Side-chain substitutions in a nanobody against the ribonuclease P protein

The target was the protein component of bacterial ribonuclease P, the enzyme that trims the 5′ ends of precursor tRNAs.

Target sequence: MLPKANRLQKEKEFERIFNAGRWGGGAFISLKYAKNEDGGRAKIGFMVGSKVAKSAVKRNAVKRKMREVVRLLNKKGKILGGLDIIFIAKPEILGKTYHEIEEDIKFALHKAKILK

Starting nanobody sequence: QVQLQESGGGLVQAGGSLRLSCAASGSISSNYYGGWYRQAPGKQREFVAISALGMTNYAGSVKGRFTISRDNAKNTVYLQMNSLEPEDTAVYYCNVFDGGIVYWGQGTQVTVSA

Folding the sequences together gives this model.
Amino acid sequence: MLPKANRLQKEKEFERIFNAGRWGGGAFISLKYAKNEDGGRAKIGFMVGSKVAKSAVKRNAVKRKMREVVRLLNKKGKILGGLDIIFIAKPEILGKTYHEIEEDIKFALHKAKILK
Amino acid sequence: QVQLQESGGGLVQAGGSLRLSCAASGSISSNYYGGWYRQAPGKQREFVAISALGMTNYAGSVKGRFTISRDNAKNTVYLQMNSLEPEDTAVYYCNVFDGGIVYWGQGTQVTVSA
Repeated sequence: MLPKANRLQKEKEFERIFNAGRWGGGAFISLKYAKNEDGGRAKIGFMVGSKVAKSAVKRNAVKRKMREVVRLLNKKGKILGGLDIIFIAKPEILGKTYHEIEEDIKFALHKAKILK
Repeated sequence: QVQLQESGGGLVQAGGSLRLSCAASGSISSNYYGGWYRQAPGKQREFVAISALGMTNYAGSVKGRFTISRDNAKNTVYLQMNSLEPEDTAVYYCNVFDGGIVYWGQGTQVTVSA
């Protein structure tokens, strides 16, 4: 799991990022990201909608893969601070391996100039 | 290219309802992110609602009164606005994100009189 200090949890936090944030993404994920209010650690959230999979089990499996990729990048200090980020799965993510998800997340973060 | 056309704005009494439409023309995927923002005179543009990939999210100020929906056959996003208040007066803009590109509509005026 991500450290508590790096988690987006409150509905108001997601709302702020949708309001102020910019879009980014890769082949099978999208990003919505904004400067955080205090310049601190990145707060990170994950969304997997029903269009990706009707089964909650499948949606949670996708979310866990994305979360683990991002957790490791964050642990290695690869994610720029001062930004809050929502990772959103596209339907194309179904059936993708951990490595494929990792590569797409890294691509999306690099393109958005978030990846160190 | 995608072009957006908003419609459905107008003048309405407080407590009334309006339904906004945002029709997307051109090449757009079935997985586009569609949403609504608004800008009142002298204020910054603010988020209202988003519909994407089987998810919806609303600004707290409109939750329970506004409902976003979609007709994918028409590539159209709707905003049903109920229990309108004078504070909802603004230009409402459709926003679409698809294929790495952000699109904005021209806006439609909503005016709520006391």

The site on the target included helical residues E11, F14, E15, F18, N19 and P91, strand residues W23, G24, S30, M47 and I88, and loop residues V48 to K51 and K90. It thus offered aromatic and aliphatic surfaces alongside charged side chains and exposed backbone. The starting nanobody met it with all three complementarity-determining regions (CDRs) and part of its framework.

Residues are numbered sequentially along each chain, without an antibody numbering scheme, and every substitution was in the binder. All structures and effects on binding were computed predictions, and none was measured.

1. The CDR2 substitution N57->L ranked far better than the starting design. Asparagine had rested against target F18 alone, whereas leucine reached target E11 and F14 as well. A nonpolar side chain probably suited the neighbouring phenylalanine rings better than an amide, which is costly to strip of water. This mutant became the running best.

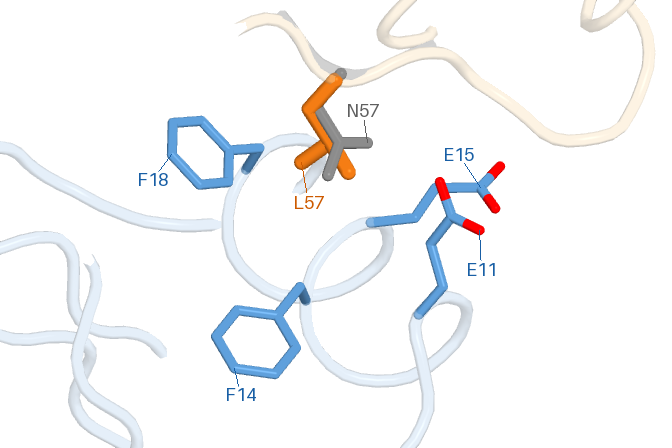
N57->L beside target E11, F14, E15 and F18, with the old side chain gray, the new one orange and target residues blue. In every panel, a dashed line is a polar contact in that particular model; the discussion ignores those that don't recur across predictions.

2. With Y58->R, also in CDR2, predicted affinity was essentially unchanged. Tyrosine had only grazed target E11 and E15, and arginine merely brushed the former. Although the charges were complementary, no salt bridge appeared, and tyrosine was retained.

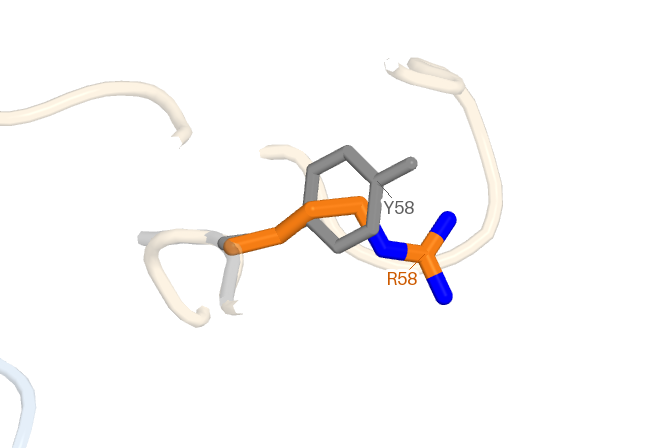
Y58->R, with no target residue close enough to be drawn.

3. The CDR1 mutant S30->D ranked about level with the running best and was not kept. Both residues hydrogen-bonded to target K51 through the backbone, an interaction that need not depend on the side chain.

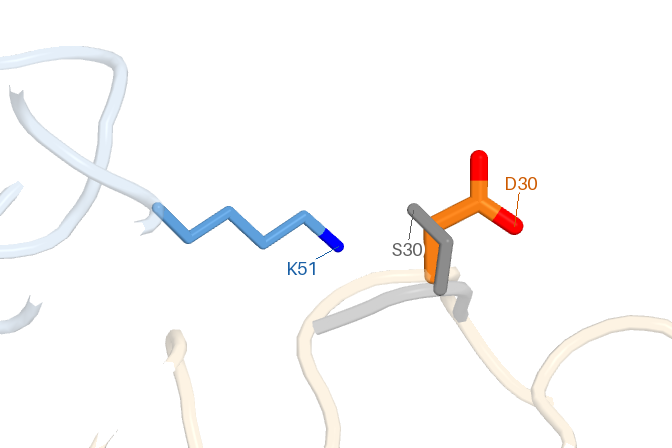
Binder S30->D beside target K51.

4. Predicted affinity decreased sharply with L53->P in CDR2. Leucine had lain against target K51 and P91 while its backbone hydrogen-bonded to that of target S50 and K51. Proline, which has no amide hydrogen, lost this pairing and touched target K90 instead. Binder S30 and N31 also lost their bonds to target K51. New packing by binder Y33 and M55 apparently could not compensate, and leucine stayed.

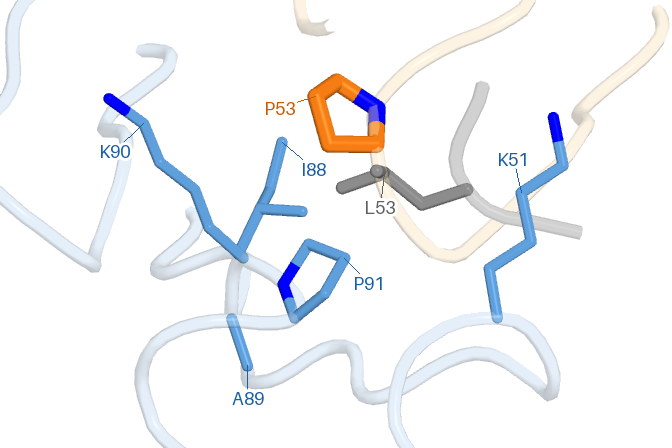
L53->P among target K51, I88, A89, K90 and P91.

5. N31->L in CDR1 ranked lower and was discarded. Asparagine had hydrogen-bonded to target K51 and touched target P91, but leucine found no stable partner, and the backbone bond from binder S30 disappeared too. Binder Y32 gained contacts with target K90, P91 and E92, suggesting a loop rearrangement that did not repay the losses.

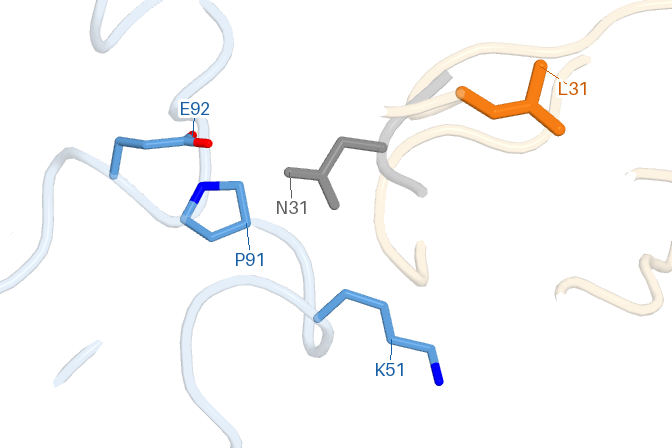
N31->L near target K51, P91 and E92.

6. The CDR3 substitution F97->Y increased predicted affinity and joined L57 in the running best. Both rings lay against target W23. Tyrosine adds a hydroxyl capable of hydrogen bonding, but the contacts in this comparison did not explain the gain.

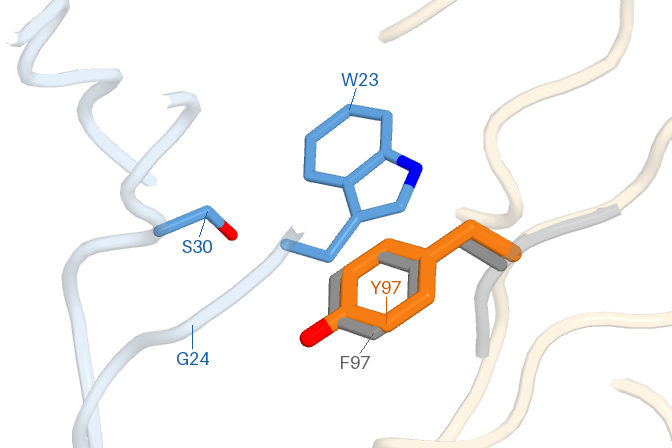
F97->Y beside target W23, G24 and S30.

7. The mutant Y33->V, in CDR1, ranked worse and was dropped. Tyrosine had spanned target W23, S30 and I88 and hydrogen-bonded to that serine. Valine, shorter and without a hydroxyl, kept only the tryptophan contact. The lost reach probably outweighed a contact gained between binder V102 and target W23.

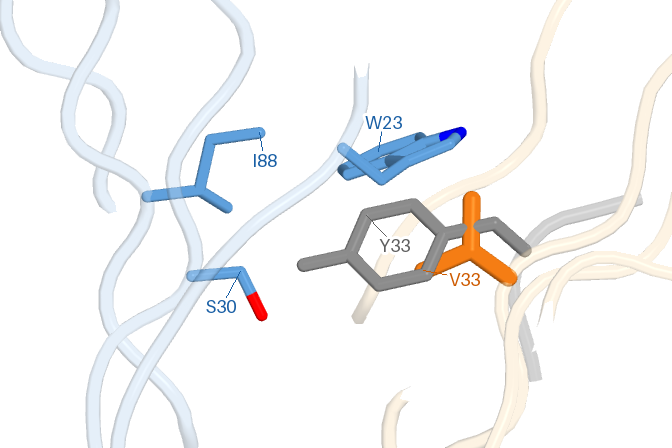
Y33->V facing target W23, S30 and I88.

8. L53->R ranked far lower than the running best, which stood. Arginine still touched target K51 but placed a positive charge beside it, and both the backbone pairing and the contact with target P91 vanished. Binder S30 and N31 again lost their bonds to that lysine. Charge repulsion plausibly compounded the loss of pairing.

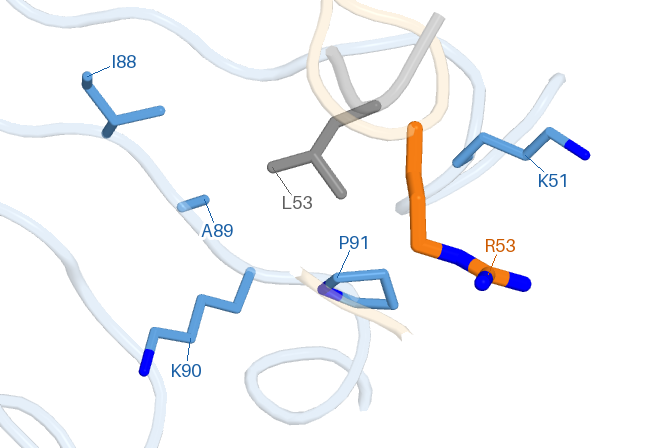
L53->R among target K51, I88, A89, K90 and P91.

9. L53->Y made little difference to predicted affinity and was not adopted. Tyrosine preserved the backbone bonds to target S50 and K51 while leaning on target K90 and P91, and some contacts elsewhere were exchanged. The position seemed to tolerate a larger side chain provided the backbone pairing survived.

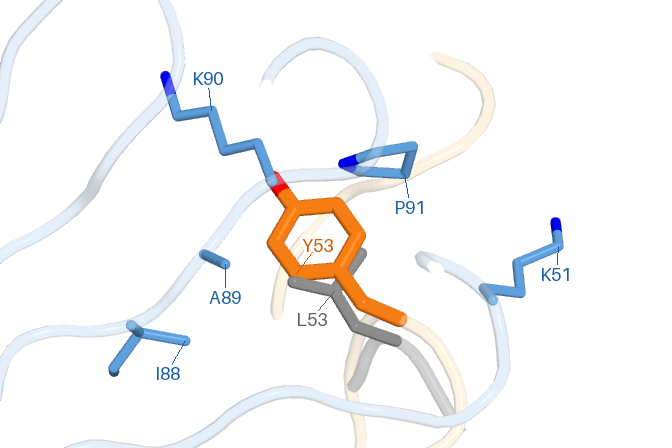
L53->Y among target K51, I88, A89, K90 and P91.

10. The CDR2 mutant G54->P ranked far worse and was rejected. Glycine had made a backbone hydrogen bond to target S50. The mutant could not be placed reliably on the target, so its contacts were unknown. Proline's rigid ring may have prevented a loop conformation open to glycine.

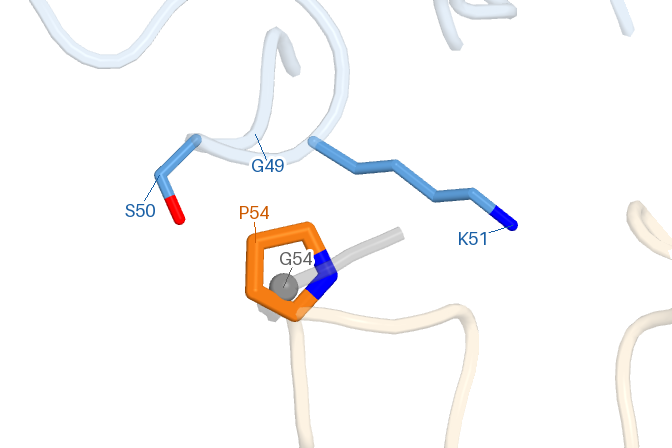
G54->P near target G49, S50 and K51.

11. S30->D, repeated on the running best that now carried Y97, again left the ranking about the same. The backbone bond to target K51 persisted, and a negative charge near the lysine brought no evident benefit. Serine remained.

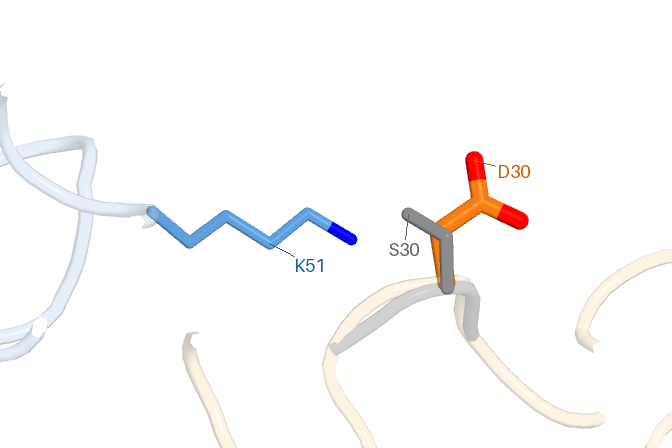
Binder S30->D with target K51.

12. Predicted affinity increased with A52->M in CDR2. Alanine had made no lasting contact, whereas methionine extended to target F18, M47 and I88. Its flexible, nonpolar chain probably filled a hydrophobic space left vacant by the methyl group. Binder N31 and Y33 lost contact with target P91 and I88, respectively, and binder G54 lost its bond to target S50, but the mutant became the running best.

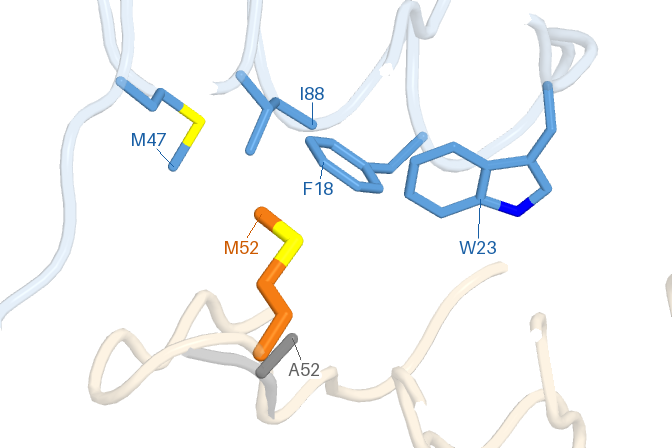
A52->M beside target F18, W23, M47 and I88.

13. Y97->A ranked lower, so tyrosine was kept. In the running best, tyrosine both rested on target W23 and hydrogen-bonded to the backbone of target G24. Alanine still touched the tryptophan, now joined by binder V102, but the bond was gone. Together with tyrosine's advantage over phenylalanine, this suggested a contribution from the hydroxyl, though the ring may also have mattered.

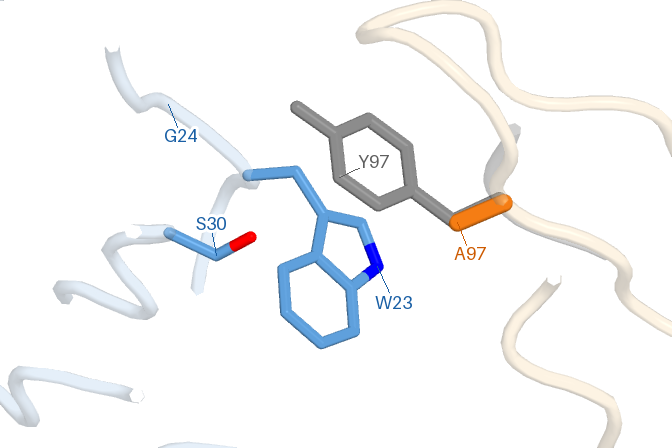
Y97->A beside target W23, G24 and S30.

14. With S30->Y, the design ranked roughly as before, and the running best was unchanged. Binder S30 by now had no persistent contact, and tyrosine only skimmed target K51, consistent with a position at the rim of the interface.

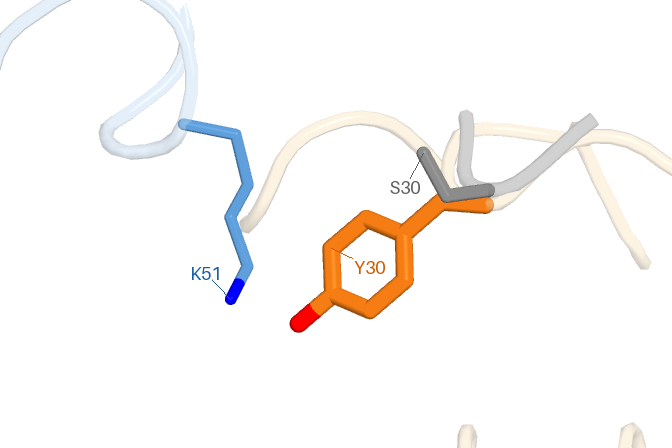
Binder S30->Y near target K51.

15. Y33->R decreased predicted affinity and was set aside. Arginine retained the contact with target W23 and the hydrogen bond to target S30, but no longer packed against that serine. Binder L53 lost its packing on target K51 and P91, and binder Y97 its bond to target G24, although binder G54 regained its bond to target S50. As with valine, the result suggested that tyrosine's shape mattered here.

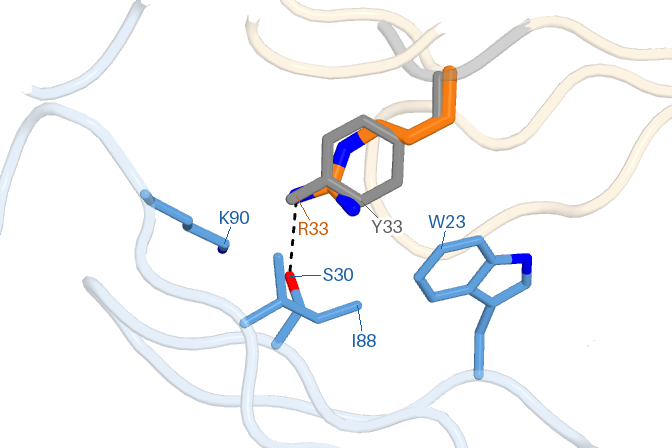
Y33->R facing target W23, S30, I88 and K90.

16. The mutant L53->I ranked worse and was not carried forward. Isoleucine touched target K51 but lost target P91 and the backbone pairing, while binder G54 recovered its bond to target S50. Branching next to the backbone may have disturbed the loop despite the similar hydrophobicity.

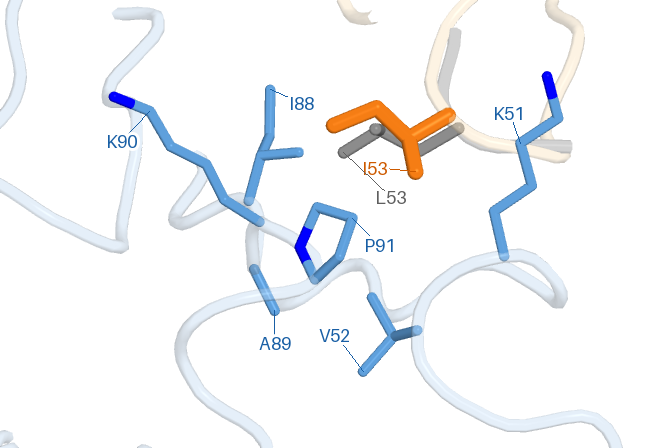
L53->I among target K51, V52, I88, A89, K90 and P91.

The best design overall was mutant 12, which combined A52->M, N57->L and F97->Y. It ranked far higher than the start, and its interface was predicted with confidence.

Final nanobody sequence: QVQLQESGGGLVQAGGSLRLSCAASGSISSNYYGGWYRQAPGKQREFVAISMLGMTLYAGSVKGRFTISRDNAKNTVYLQMNSLEPEDTAVYYCNVYDGGIVYWGQGTQVTVSA

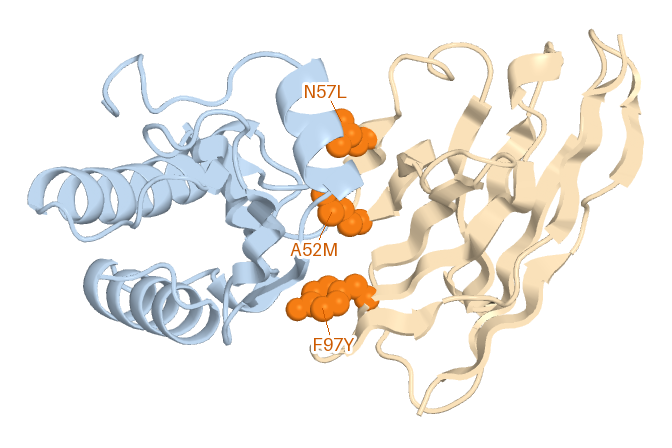
The final complex, with the target pale blue, the binder pale orange and the side chains from A52->M, N57->L and F97->Y as orange spheres.

Against this target, the predictions favored nonpolar CDR2 side chains long enough to reach the surface around target F18: methionine at binder position 52, extending to target M47 and I88, and leucine at 57, extending to target F14. They favored tyrosine at binder positions 33 and 97, where it combined packing on target W23 with hydrogen bonds to target S30 and G24, respectively. Binder position 53 called for a residue that preserved backbone pairing with target S50 and K51, as leucine and tyrosine did. Binder Y37, F47, I50, M55, G60 and K63 completed the modelled interface but were never varied, and the substitutions at binder positions 30 and 58 made little difference. Within the binder, the predictions weighed most heavily against proline at 53 or 54 and arginine at 53, and also against isoleucine at 53, leucine at 31, valine or arginine at 33, and alanine at 97.